Engineer: The target is a GFA family protein from Pseudomonadota, and the binder is an 89-residue minibinder.

Target sequence: MSKYTGSCHCGGVRFAIETEAPLGPYFRCNCSLCSRKSAVMGAAPRAALRITAGEELISTYTWNTGEAQHYFCKRCGIYTHHVMRGETQTVGLNMACIDGFDVFSLGDVPVGNGRQEWSVVEGRAS

Starting binder: GPEDAYKYIYPFVLSVLKKDHLKFFGEKLSDYEFDLTFEFLEYDEKTGDVYYKVTLKTKDGKYSMKAELAFNIKSGWWRLLIKKIEKLN

Predicted starting complex, target first:
Amino acid sequence: MSKYTGSCHCGGVRFAIETEAPLGPYFRCNCSLCSRKSAVMGAAPRAALRITAGEELISTYTWNTGEAQHYFCKRCGIYTHHVMRGETQTVGLNMACIDGFDVFSLGDVPVGNGRQEWSVVEGRAS
Amino acid sequence: GPEDAYKYIYPFVLSVLKKDHLKFFGEKLSDYEFDLTFEFLEYDEKTGDVYYKVTLKTKDGKYSMKAELAFNIKSGWWRLLIKKIEKLN
């Protein structure tokens, strides 16, 4: 069981992640929204994420016919996490918001091509 | 060791890929016979996470896919990110 904490920039939105799943592989996306967010992203089981402070500061941006819901702090503007339509078990994470994680220590981070087919599949042995 | 740990989850990864209705270029991956190869990248002893570069090639030589796998050796959770699909001919 791994434990992580994180926040937006101003500290108003805070969250915790407790999971046995990895947060990687890490990636960026070149779709029009993600190119502007410019985030290195990871993932966790949706049930593993808890908002521990500032739920009232969380705002949502939805685009592309509701395909994604992006959550950000309305005070400082920082995107923290997102969910995809049809993806009920996984939450996407802005890895720069994870305490103690240095996104700049990563080597090349692959770019997901939002204009071509790409996907994530997952499971558990046993 | 961690270099070979993917062998414990290989049948599960293969099963998901064969059942998944993943589409590319108007095709379904489940319609193909394919091989997976794994290249060890990193092991994080604190979390138990192992990372691999994965290449998937259809046996007919038509498609190649590049992916990355994260696998937690303590819990058995894995995630495969398919990054690039190439049509080979």
């Amino acid at each position: 069981m791994s434990k992580y904490t994180g926040s937006c920039h101003c500290g108003g939105v805070r969250f915790a992640i407790e999971t046995e799943a990895p947060l990687g592989p890490y990636f960026r996306c070149n779709c029009s929204l993600c190119s502007r967010k410019s985030a290195v992203m990871g993932a966790a089981p949706r049930a593993a994420l808890r908002i521990t402070a500032g739920e009232e500061l969380i705002s949502t941006y939805t685009w592309n016919t509701g395909e994604a819901q992006h959550y950000f702090c309305k005070r400082c503007g920082i995107y923290t996490h997102h969910v995809m339509r049809g993806e009920t078990q996984t939450v996407g994470l802005n890895m720069a918001c994870i305490d103690g994680f240095d996104v700049f220590s990563l080597g090349d981070v692959p770019v997901g091509n939002g204009r071509q087919e790409w996907s994530v599949v997952e499971g558990r042995a046993s | 060791g961690p270099e070979d740990a993917y062998k414990y989850i290989y049948p599960f990864v293969l099963s998901v890929l064969k059942k998944d209705h993943l589409k590319f270029f108007g095709e379904k991956l489940s319609d193909y016979e394919f091989d997976l190869t794994f290249e060890f990248l990193e092991y994080d002893e604190k979390t138990g996470d192992v990372y691999y570069k994965v290449t998937l090639k259809t046996k007919d030589g038509k498609y190649s896919m590049k992916a990355e796998l994260a696998f937690n050796i303590k819990s058995g959770w894995w995630r495969l990110l398919i990054k690039k699909i190439e049509k080979l001919n």

Where does the binder sit?

Analyst: Mainly on two stretches of the target, the loop from E20 to F27 and the C-terminal segment from W118 onward. The binder's fourth strand pairs with that segment through backbone hydrogen bonds, with its helix alongside, while side chains from its sheet cover the loop. All structures and all effects on binding here are computed, not measured.

Engineer: What comes of changing the binder's F to A at position 25 and D to Y at position 49?

Analyst: Predicted binding is greatly reduced. D49, on the second strand, rests against the target's P22, while the binder's F25, in the helix, has no lasting target contact. The variant cannot be placed reliably. Tyrosine may crowd the loop, or alanine may weaken the binder's own packing.

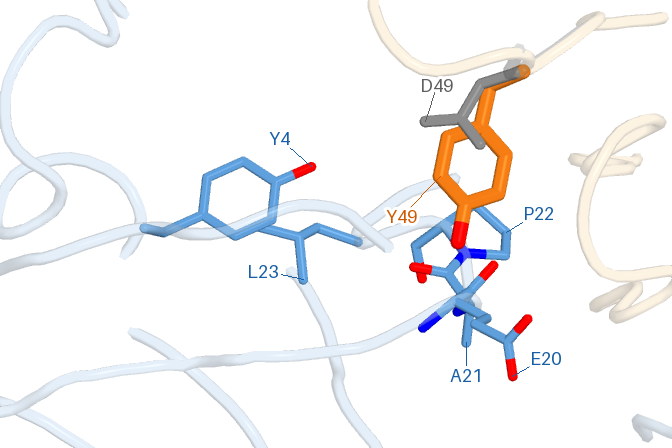
D49Y on the earlier pose, with the old side chain gray, the new one orange, and target residues Y4 and E20 to L23 blue. In every panel, a dashed line is a polar contact in that particular model; some don't hold up in repeat predictions, and the text doesn't count them.

Engineer: And E to R at position 42?

Analyst: That improves predicted binding. The glutamate, on the first strand, makes no consistent contact, whereas arginine just brushes the target's Y26 and L106. Elsewhere, binder residues Y8, W77 and I82 gain packing against the target's A125, G123 and S119, respectively. The longer side chain may help seat the sheet. This variant becomes the working design.

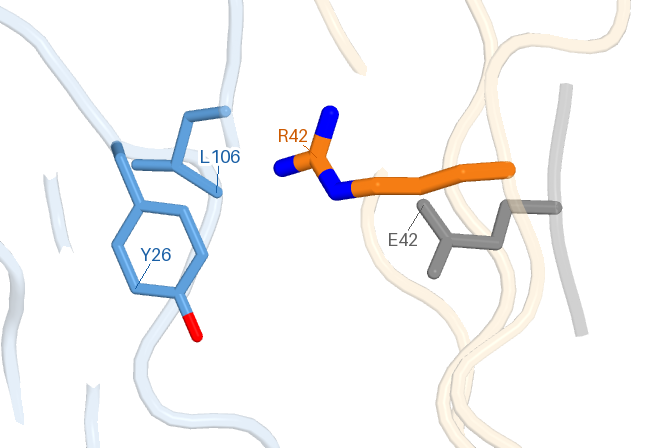
E42R beside target residues Y26 and L106.

Engineer: How about L to S at position 69 with L to F at position 80?

Analyst: Predicted binding is sharply reduced, and no dependable pose emerges. L69, on the third strand, only grazes the target's P25, while L80 pairs its backbone with the target's V121. Serine might loosen the fold, or phenylalanine might disturb the strand pairing; their effects cannot be separated.

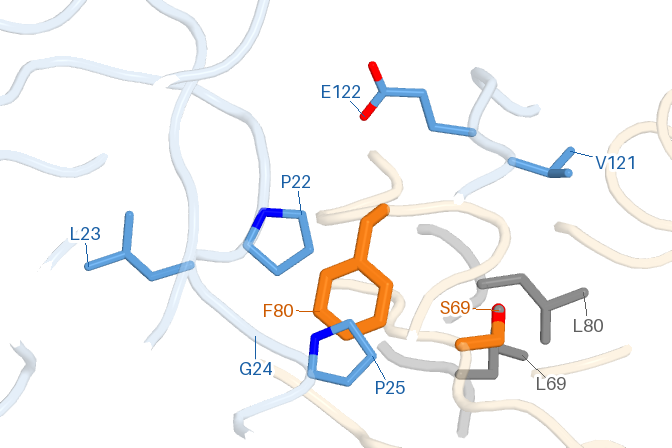
L80F and L69S on the earlier pose, near target residues P25, V121 and E122.

Engineer: What about V to I at position 16 and R to E at position 79?

Analyst: There is a large reduction in predicted binding. V16, in the helix, touches the target's V121. R79, on the fourth strand, hydrogen-bonds to the target backbone at P22 and G24 and forms a salt bridge with E122. The variant has no trustworthy pose. Glutamate cannot donate those bonds and would face a like charge, a plausible cause, although isoleucine may contribute.

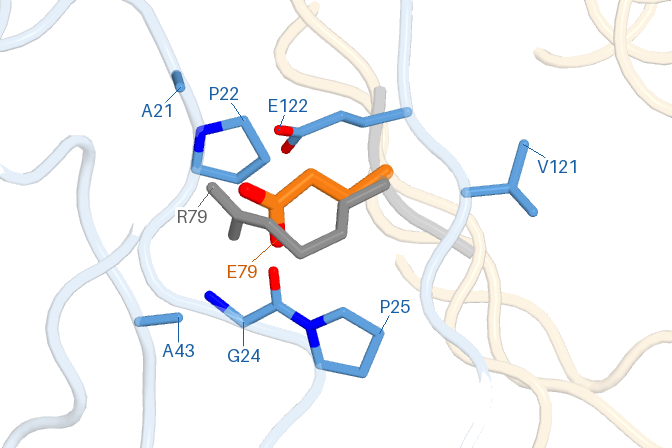
R79E on the earlier pose, among target residues P22, G24, A43 and E122.

Engineer: What does F to D at position 12 do?

Analyst: It leaves predicted binding essentially unchanged. This helix position trades packing against the target's A125 for hydrogen bonds with S126, and the binder's I9 now meets A125. The exchange seems roughly even, and the working design keeps F12.

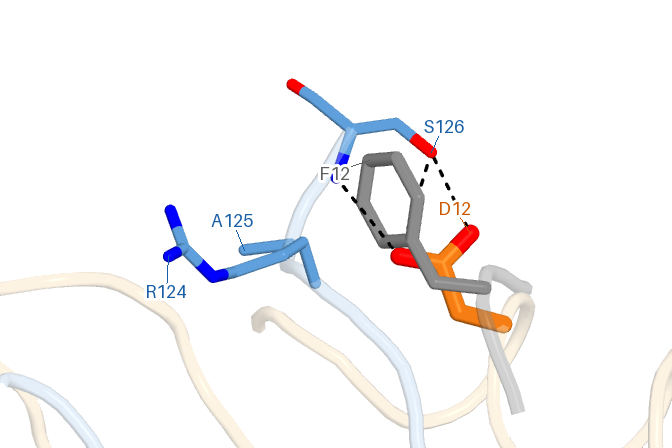
F12D beside target residues R124, A125 and S126.

Engineer: Take Y to M at position 51, A to H at position 70 and R to Y at position 79 together.

Analyst: Predicted binding is strongly reduced. All three original residues face the target's loop: Y51 hydrogen-bonds to Y26, A70 fits against P22, G24 and P25, and R79 bonds to the loop backbone. With no reliable placement for the variant, lost hydrogen bonds and crowding by histidine are only possible explanations.

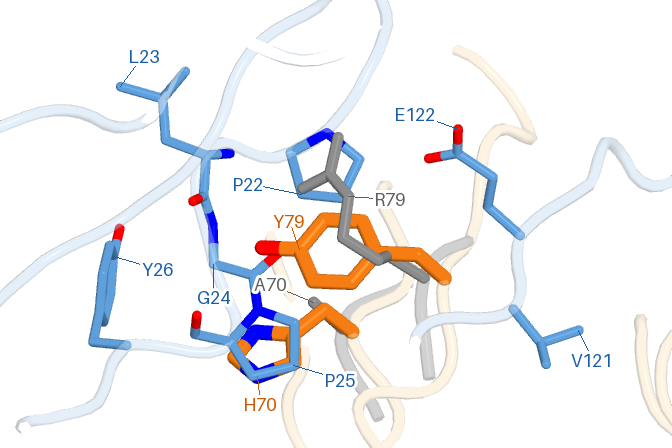
R79Y and A70H on the earlier pose, with target residues P22 to Y26, V121 and E122.

Engineer: And L to K at position 22 with R to E at position 79?

Analyst: Again predicted binding is greatly reduced, with the pose left uncertain. The binder's L22, in the helix, lies against the target's S119 in the working design. Both variants containing E79 fare badly, which casts suspicion on the charge reversal near the target's E122, but neither isolates it.

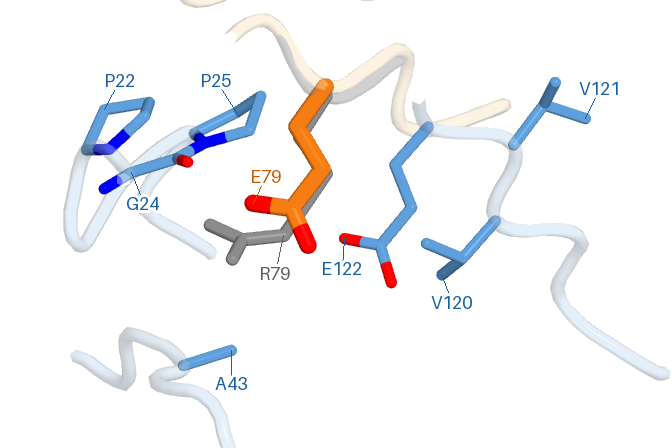
R79E on the earlier pose, near target residues P22, G24, V120 and E122.

Engineer: How does W to Y at position 78 fare?

Analyst: Predicted binding stays about the same. Tyrosine keeps this fourth-strand position's backbone bond to the target's G123 and its packing along E122 to R124, but gives up V121. The binder's K84 gains a backbone bond to the target's E117. A smaller aromatic appears sufficient, though the working design stays as it is.

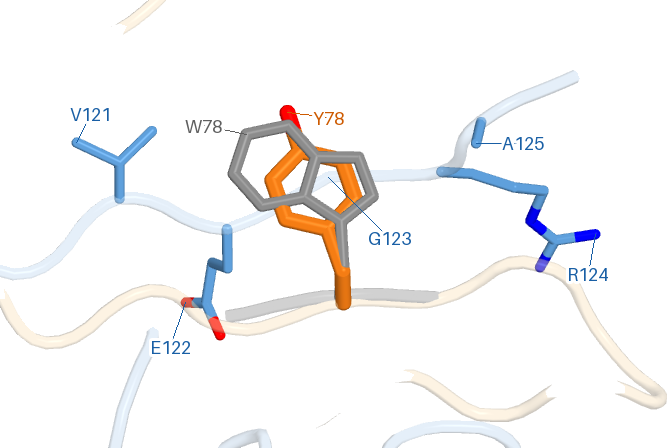
W78Y along target residues V121 to A125.

Engineer: What happens with L to P at position 80?

Analyst: Predicted binding is reduced severely, and the binder finds no convincing position. L80 joins the target's V121 backbone to backbone. Proline lacks an amide hydrogen and fits poorly within a strand, so it probably breaks that pairing.

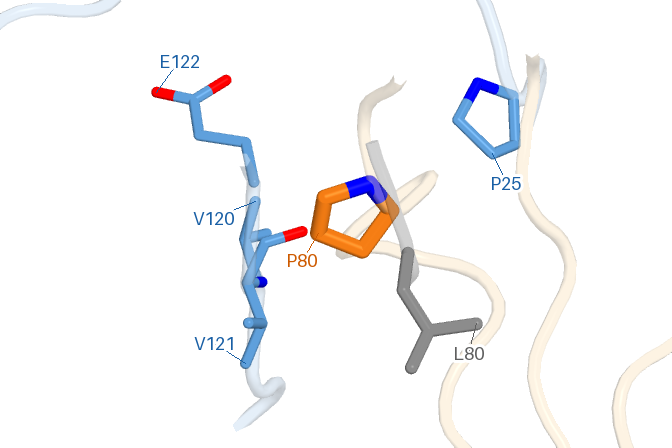
L80P on the earlier pose, beside target residues P25 and V120 to E122.

Engineer: Consider L to I at position 69 and L to F at position 81.

Analyst: The pair greatly reduces predicted binding. L81 nestles among the target's P25, F27 and W118; phenylalanine keeps F27 but leaves the others for P110 and V120. I69 loses leucine's faint touch on P25. The pose also shifts, taking the binder's D49 off the target's P22. The rigid ring may fit this hydrophobic patch poorly.

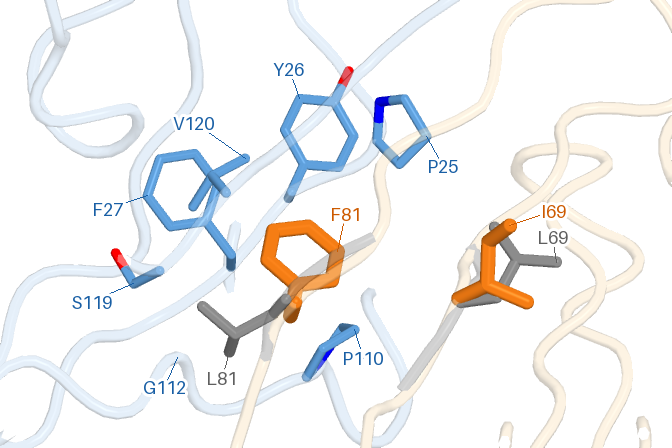
L81F and L69I, with the old binder laid onto the new pose, near target residues P25, F27, P110 and V120.

Engineer: What about G to N at position 48?

Analyst: Predicted binding is practically unchanged. Neither residue at this second-strand position engages the target, which probably explains it. The substitution is not kept.

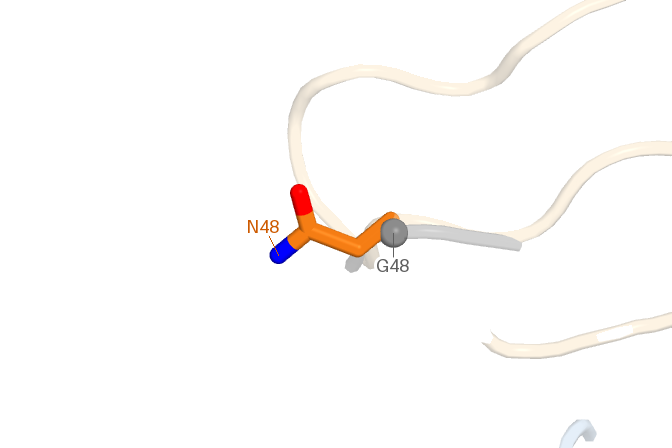
G48N, with no target residue close enough to draw.

Engineer: And K to I at position 7?

Analyst: Predicted binding holds about level. Neither side chain at this helix position has a stable target contact. The binder's W77 loses its packing against the target's G123, apparently at little cost. K7 stays.

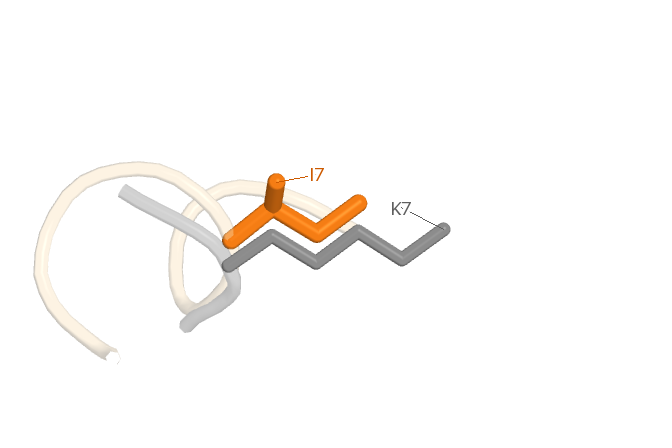
K7I, with no target residue within drawing range.

Engineer: What follows from F to L at position 12 and L to F at position 81?

Analyst: Predicted binding is much reduced. L12 preserves the contact with the target's A125, while F81 again exchanges the target's P25 and W118 for P110 and V120. The same exchange in two poor variants points toward F81, although it never appears alone.

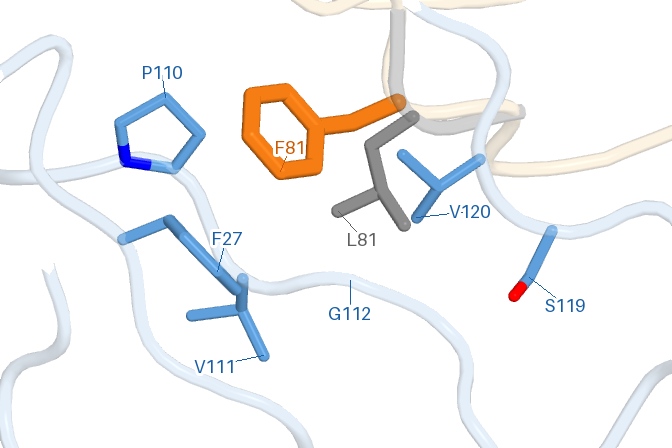
L81F, with the old binder laid onto the new pose, near target residues F27, P110 and V120.

Engineer: How about F to D at position 12 with K to Y at position 83?

Analyst: Predicted binding is improved. K83, on the fourth strand, meets the target's P110, while tyrosine reaches W118 as well. D12 only skims the target's R124 and A125, and the binder's I9 and L81 pick up A125 and P110, respectively. Since D12 alone makes little difference, the gain probably comes from tyrosine, whose ring suits proline and tryptophan surfaces. Both substitutions enter the working design.

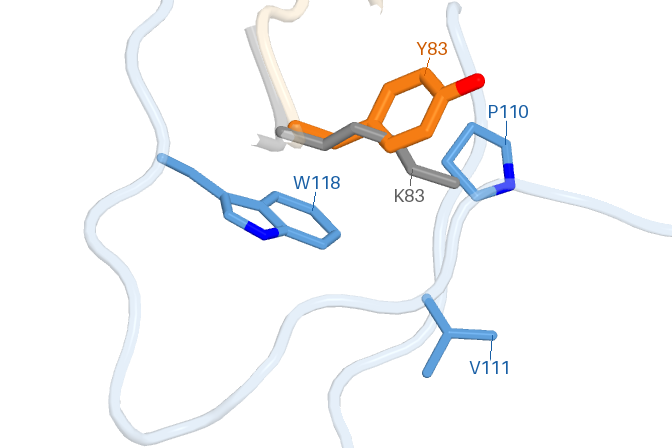
K83Y beside target residues P110, V111 and W118.

Engineer: What about I to V at position 9, L to E at position 22 and W to Y at position 78?

Analyst: Together they improve predicted binding. In the helix, V9 keeps the contact with the target's A125, and E22 has no persistent contact, nor does the leucine it replaces by this stage. Y78 again releases the target's V121, and L80 loses its packing there. Elsewhere, the binder's D20 gains a hydrogen bond to the target's S119, and its F24 and T47 settle against the target's E117 and S2. The benefit may be indirect, since the substituted residues' own contacts do not explain it. All three are carried forward.

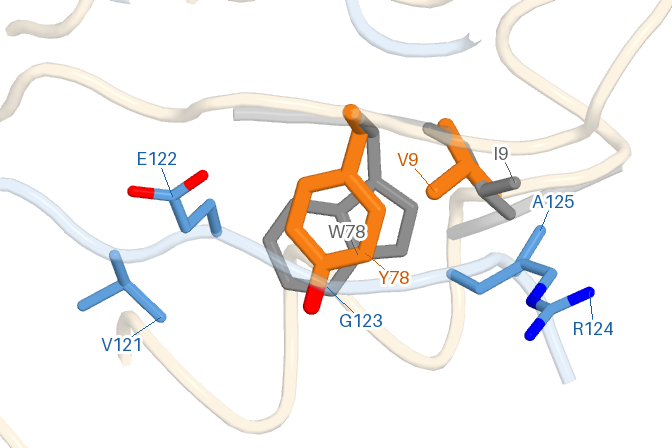
W78Y and I9V along target residues V121 to A125.

Engineer: And S to N at position 75 with W to Y at position 77?

Analyst: There is no real change in predicted binding. N75, in a binder loop, retains serine's hydrogen bond to the backbone of the target's E20 and adds a backbone bond to R124. W77 lies against the target's E20, A21, G123 and R124; tyrosine instead covers A21 and P22 and hydrogen-bonds to E122. Gains and losses seem to cancel, and neither substitution is kept.

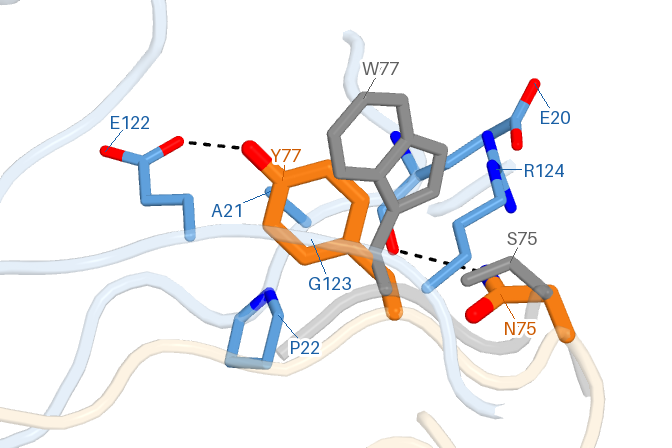
W77Y and S75N between target residues E20 to P22 and E122 to R124.

Engineer: Which design is best overall?

Analyst: The one carrying V9, D12, E22, R42, Y78 and Y83. Its predicted binding is greatly improved over the start, and its interface is modelled with confidence.

Final binder: GPEDAYKYVYPDVLSVLKKDHEKFFGEKLSDYEFDLTFEFLRYDEKTGDVYYKVTLKTKDGKYSMKAELAFNIKSGWYRLLIYKIEKLN

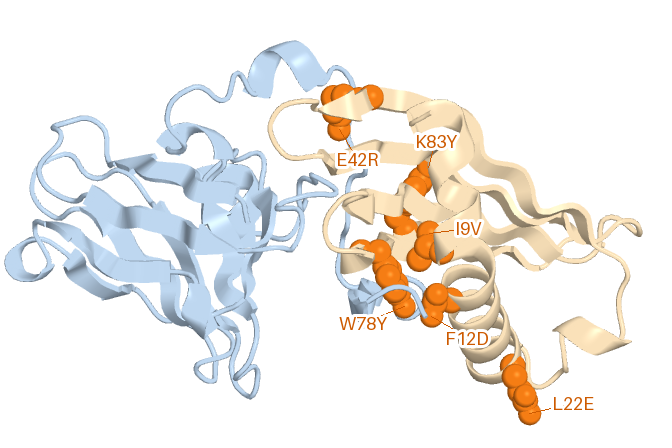
The final complex, with the target pale blue, the binder pale orange, and side chains that differ from the start as orange spheres.

Engineer: So what does this target want from a binder?

Analyst: The predictions favor an unbroken strand whose positions 76, 78, 80 and 82 pair with the target backbone at A125, G123, V121 and S119. Along it, they favor arginine at 79 to link the target's loop to E122, leucine at 81 against P25, F27 and W118, and tyrosine at 83 against P110 and W118. Positions 77 and 78 accept tryptophan or tyrosine.

Over the target's loop, the favored binder keeps a hydrogen-bonding tyrosine at 51 and a small alanine at 70, with arginine at 42 on the rim. Near the target's tail, binder position 12 can be aromatic or acidic. The clearest thing to avoid is proline at 80. Glutamate at 79, phenylalanine at 81 and bulkier residues at 49, 70 or 80 also look unfavorable, though that evidence comes only from combined substitutions.